Target, a bacterial guanine deaminase: MPESTTNGVITPEDLMREAIKVCREGLAAGQSPFGCAIAIDSNIISRSHNTVMASTDVTAHAEVNAIRAANQELRNVFLEGAIVATTCEPCPMCMSALHWARVDTVYYGATIADAEGAGFNELQLPASEVLRIGQSTLKLKGDMLREECSDLFQQWLAMPERKVY

Starting design, an 88-residue minibinder: SARPYIEEMRRIVERAQKRGSATKEEVKEFHKAIVKAIDEAEKSDLDEIYSLLNAFLEVYARKFDRKDPDLRALRGHAILLILEKRRQ

The site on the target combined strand residues I40, N43, I44 and I45, helix residues E73 and L74, and loop residues D41, R75, N76, E80 and G81. It mixed hydrophobic side chains with two amides, three acids and an arginine. All structures and effects described here came from computational prediction of the interface, not from measurement.

## Step 1: D47Q

Predicted binding was reduced by D47Q, which removed a negative charge from binder helix 3. Neither this variant nor the start could be placed reliably on the target, so contacts offered no explanation. The start remained the baseline.

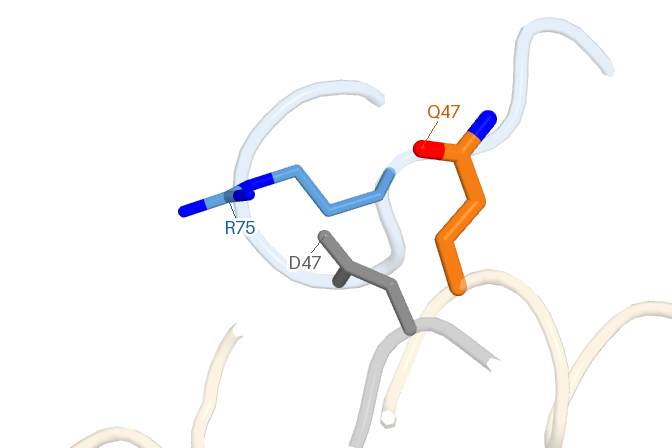
D47Q near target R75, with the old side chain in gray, the new one in orange and the target residue in blue. Dashes in these pictures mark polar contacts in a single prediction; the text goes by what most predictions agree on, which may be fewer bonds.

## Step 2: G76H

G76H, in binder helix 4, underperformed the baseline in silico and was dropped. There may have been too little room for a ring in place of glycine, although the binding mode was uncertain both before and after.

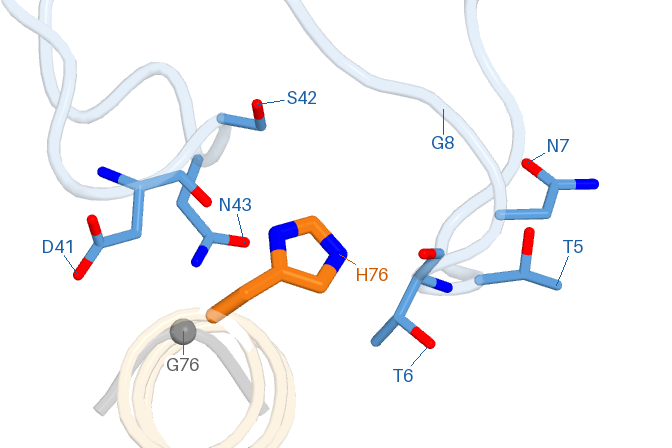
G76H with nearby target residues, including D41, S42 and N43.

## Step 3: G76K

G76K was also expected to hurt binding. A flexible, charged side chain was thus no substitute for glycine either, which again suggested limited space, but there was no dependable pose to confirm it.

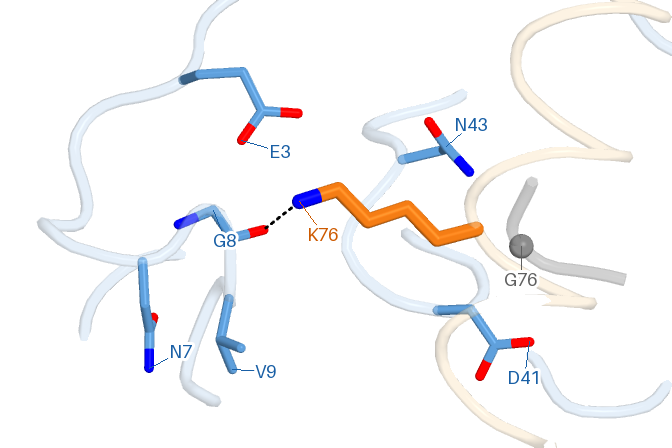
G76K with target residues including E3, D41 and N43.

## Step 4: R87I

R87I reduced predicted binding. It replaced a charge at the end of binder helix 4 with a branched hydrophobic group, and with neither design docked convincingly, the cause stayed unclear.

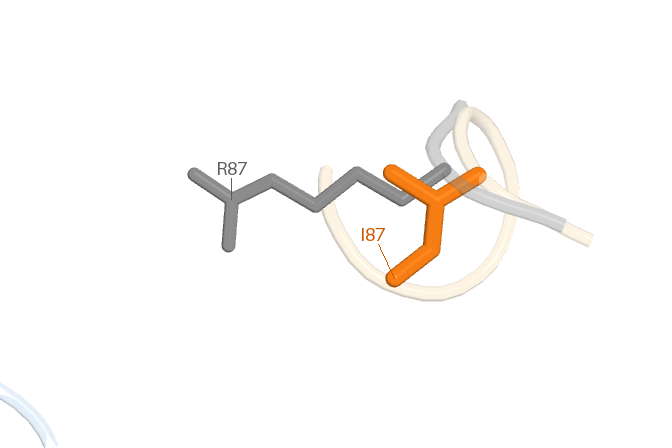
R87I, with the old binder overlaid on the new pose and no target residue close enough to draw.

## Step 5: R87M

R87M likewise underperformed in silico, leaving the start as the baseline. Both hydrophobic replacements had fallen short of arginine, perhaps because this helix end preferred a polar residue. The placement was still too uncertain to assign contacts.

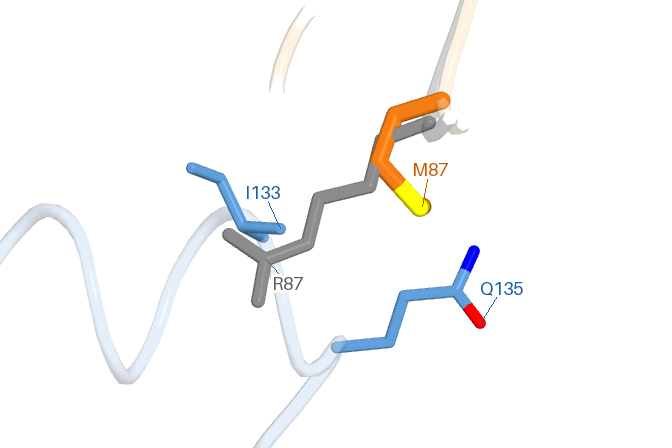
R87M with target I133 and Q135, the old binder overlaid on the new pose.

## Step 6: L80K

L80K improved predicted binding and became the baseline. The binder now took up a well-defined position, yet its new K80, in helix 4, only grazed target N43. So faint a contact hardly explained the gain, which may have owed more to removing leucine than to adding lysine.

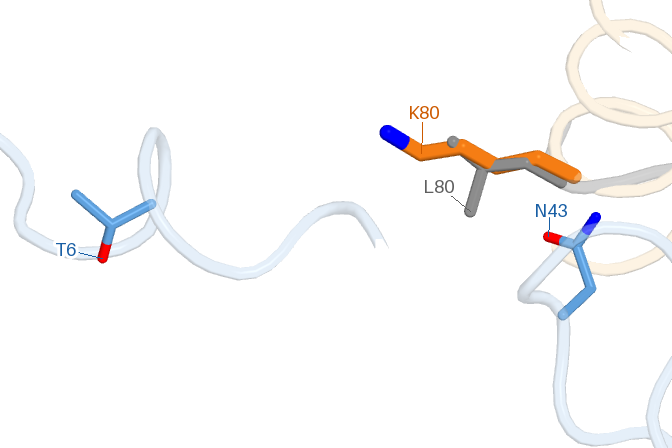
L80K beside target T6 and N43.

## Step 7: L83K

Predicted binding was essentially unchanged by L83K, which was not kept. In binder helix 4, L83 had rested against target E73, whereas lysine hydrogen-bonded to the backbone of target I44.

Binder Y50 also left target N76 to lie against E73 and R75, bonding to the E73 backbone. Meanwhile, packing was lost between binder D47 and target R75, and between binder R75 and target D41. The gains and losses apparently cancelled.

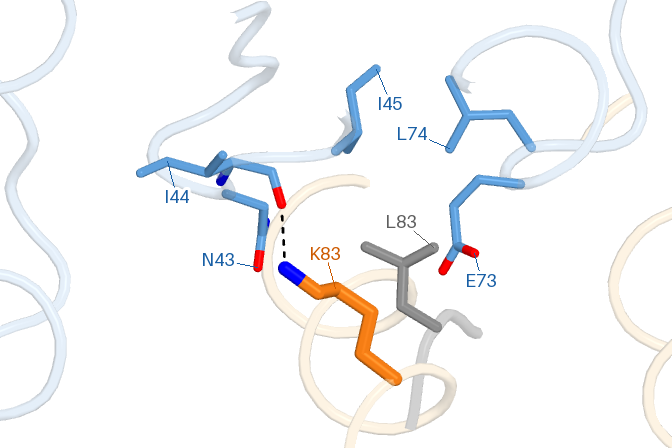
L83K among target N43, I44, I45, E73 and L74.

## Step 8: K80T

K80T performed about as well as the baseline in silico. Threonine formed a hydrogen bond to target N43, which lysine had only brushed. Neither that bond nor the lost positive charge seemed to matter much, and K80 stayed.

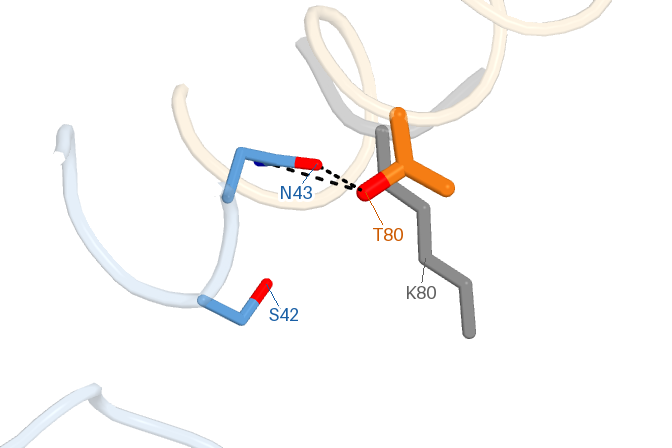
K80T beside target S42 and N43.

## Step 9: L83Y

With L83Y, predicted binding was greatly reduced. Leucine had sat against target E73, but the tyrosine variant could no longer be positioned with confidence. A bulky, rigid ring probably fitted poorly where leucine and flexible lysine had both been accommodated.

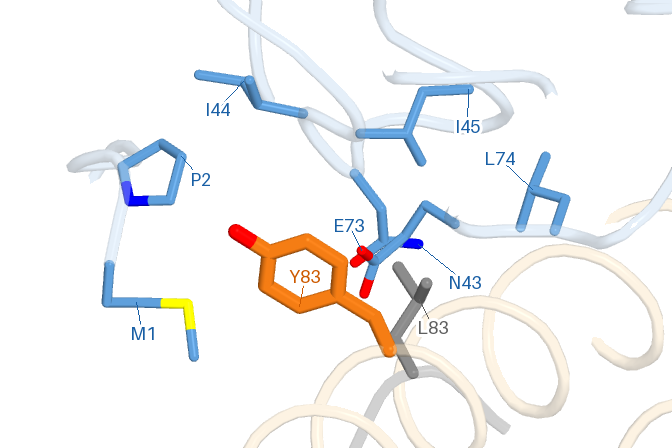
L83Y with target residues including N43, I44, I45, E73 and L74.

## Step 10: Y50L

Y50L outperformed the baseline by a wide margin in silico, making L80K/Y50L the new baseline. In binder helix 3, tyrosine had lain against target L74 and N76, while leucine settled against L74 and R75. One turn along, binder N54 gained hydrogen bonds to target N76 and to the backbone of target L74 and R75.

The smaller side chain plausibly kept the hydrophobic contact with target L74 while letting binder N54 reach the adjoining loop. That appeared to outweigh the packing lost in helix 4, where binder R75, I79 and R86 had leaned on target D41, I40 and R75, respectively.

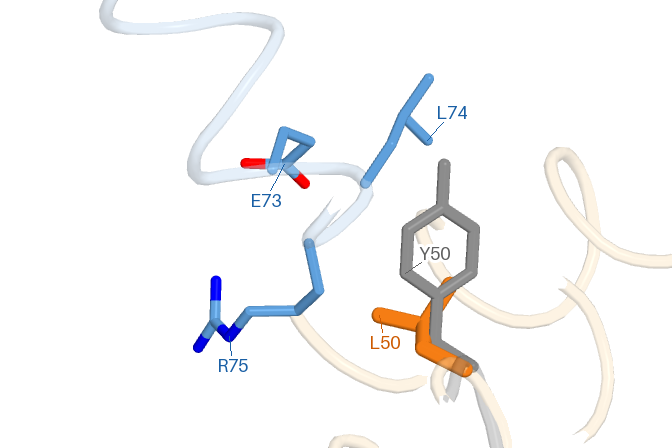
Y50L with target E73, L74 and R75, the old binder overlaid on the new pose.

## Step 11: R86V

R86V was expected to hurt binding and was set aside. Binder R86, late in helix 4, had held target E73 through a salt bridge, a backbone hydrogen bond and packing, whereas the short, neutral valine scarcely reached it. Losing that grip probably cost more than was recovered by removing a like charge near target R75 and gaining a hydrogen bond from binder R87 to the target I44 backbone.

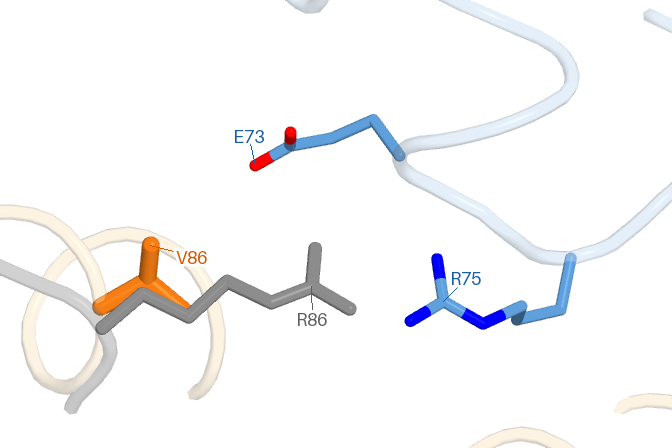
R86V near target E73 and R75.

## Step 12: R75A

R75A, in binder helix 4, reduced predicted binding. The arginine had spanned several parts of the target, lying along I40, pairing with the charge of D41 and hydrogen-bonding to the E80 backbone. Alanine kept only a marginal contact with D41, suggesting that the position relied on arginine's reach and charged tip. Binder R75 was retained.

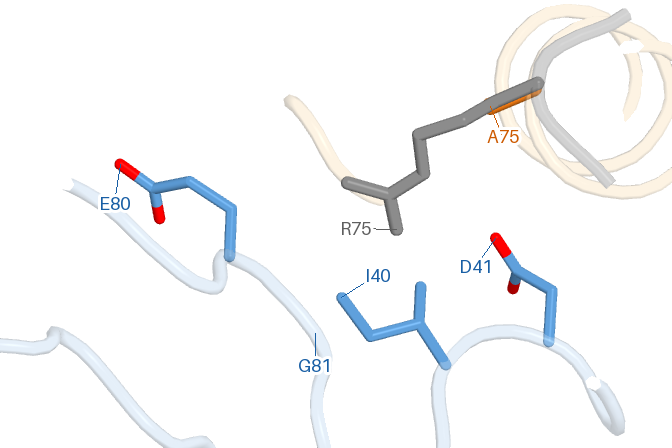
R75A with target I40, D41, E80 and G81.

## Step 13: R72E

R72E left predicted binding roughly unchanged and was not adopted. This charge reversal in helix 4 replaced a salt bridge to target D41 with two acids close together. Compensation may have come from a new hydrogen bond between the binder G76 backbone and target D41, and from a salt bridge between binder K67 and target D104, although K67 also approached the positive target K139. The R72 salt bridge appeared dispensable.

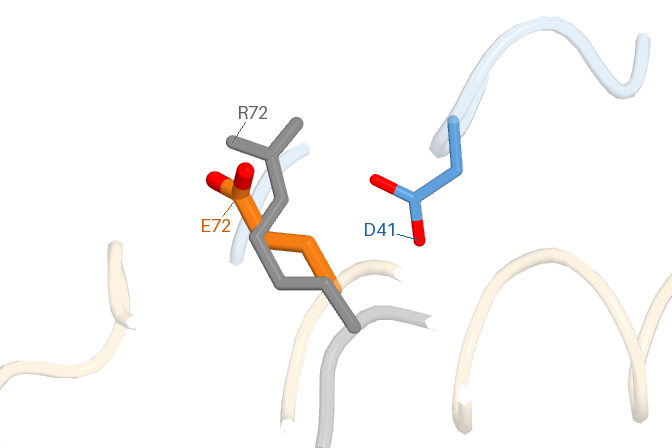
R72E beside target D41.

## Step 14: G76V

G76V fell far below the baseline in silico. The backbone hydrogen bond from this position to target N43 survived, and valine added packing against target D41. However, binder R75 lost its contacts with target I40 and the E80 backbone. Together with the histidine and lysine results, this suggested that a side chain here crowded the interface, in this case disturbing the neighbouring arginine. Glycine stayed.

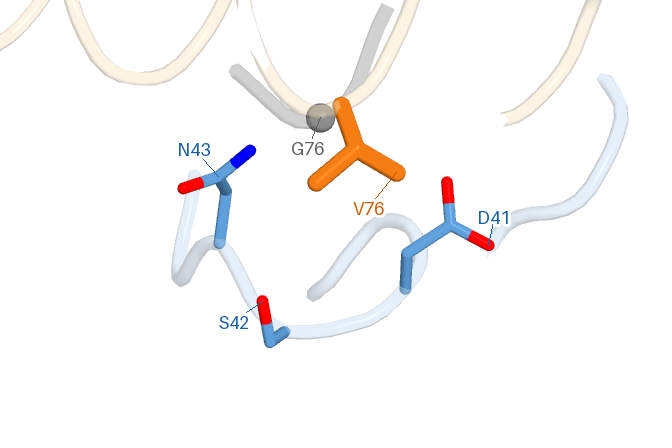
G76V with target D41, S42 and N43.

## Step 15: S51D

S51D was expected to help binding and was carried into the baseline. Serine, in binder helix 3, had made no consistent contact, while aspartate formed a salt bridge with target R75. That arginine was also no longer close to binder R86, so the gain probably reflected both added attraction and eased repulsion.

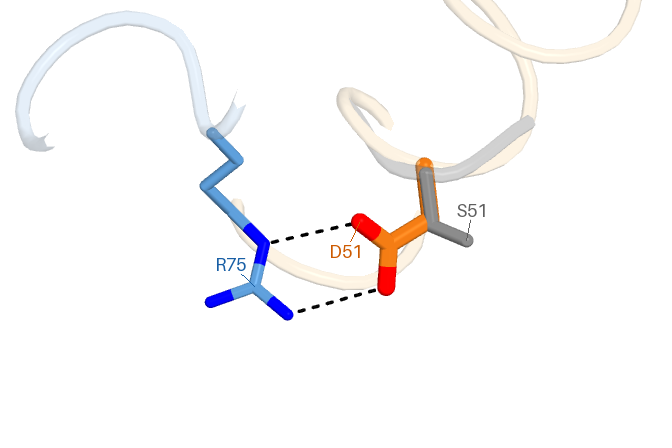
S51D beside target R75.

## Step 16: K80G

K80G made no appreciable difference to predicted binding, so lysine was kept. Its glancing contact with target N43 gave way to a hydrogen bond from the glycine backbone. Since threonine and glycine each matched lysine, the earlier benefit at this position most likely came from losing leucine.

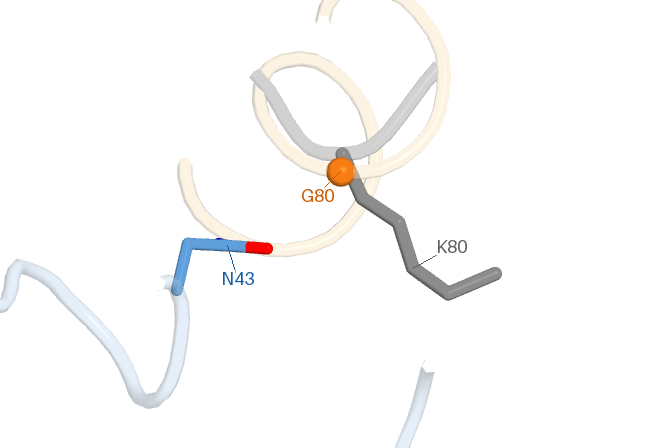
K80G beside target N43.

## Step 17: L83N

L83N underperformed the baseline in silico and was dropped. Leucine's packing against target E73 was replaced by only light contact with N43, I44 and E73, and binder R86 also stopped packing against E73. Asparagine may have lacked the aliphatic length that leucine and lysine both offered.

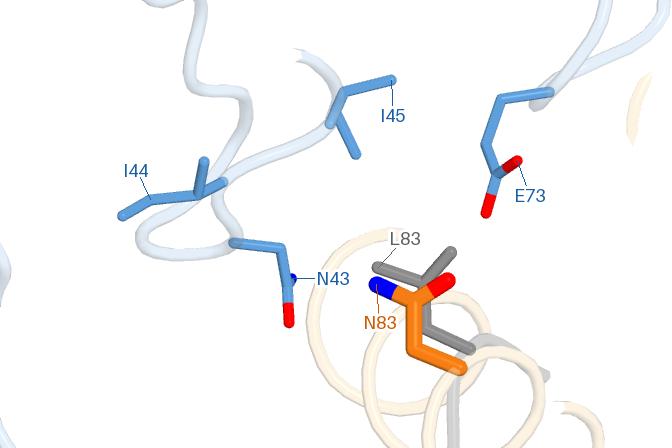
L83N among target N43, I44, I45 and E73.

## The resulting design

The best design was Y50L/S51D/L80K, which far outperformed the start in silico and had a confidently predicted interface.

Its sequence: SARPYIEEMRRIVERAQKRGSATKEEVKEFHKAIVKAIDEAEKSDLDEILDLLNAFLEVYARKFDRKDPDLRALRGHAIKLILEKRRQ

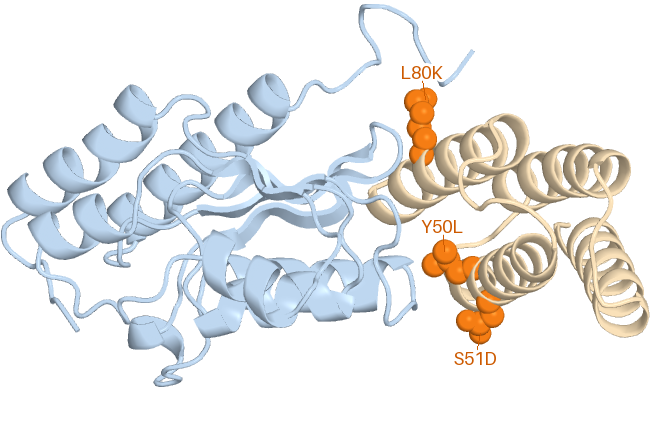
The whole final complex, with the target in pale blue, the binder in pale orange and side chains that differ from the start as orange spheres.

## What the target wants from a binder

On binder helix 3, the predictions favoured residues that complemented target L74, R75 and N76. Leucine at position 50 supplied hydrophobic packing, the acids D47 and D51 paired with target R75, and the amide of N54 bonded to target N76 and the adjacent backbone. In the following binder loop, R66 formed a salt bridge with target E80, though it was never varied.

On helix 4, they favoured arginine at 75 for target I40, D41 and the E80 backbone, and arginine at 86 for target E73. Between these, glycine suited position 76, beside target N43, and leucine or lysine suited 83. Binder I79, also untested, lay against target N43 and L74. Positions 72 and 80 were more permissive, the first accepting glutamate and the second lysine, threonine or glycine.

The predictions argued most strongly against tyrosine at binder position 50 or 83 and valine at 76. They also disfavoured histidine or lysine at 76, leucine at 80, asparagine at 83 and short nonpolar replacements for the arginines at 75 and 86. Glutamine at 47 and hydrophobic residues at 87 underperformed too, but were tried only before the binder had a reliable pose.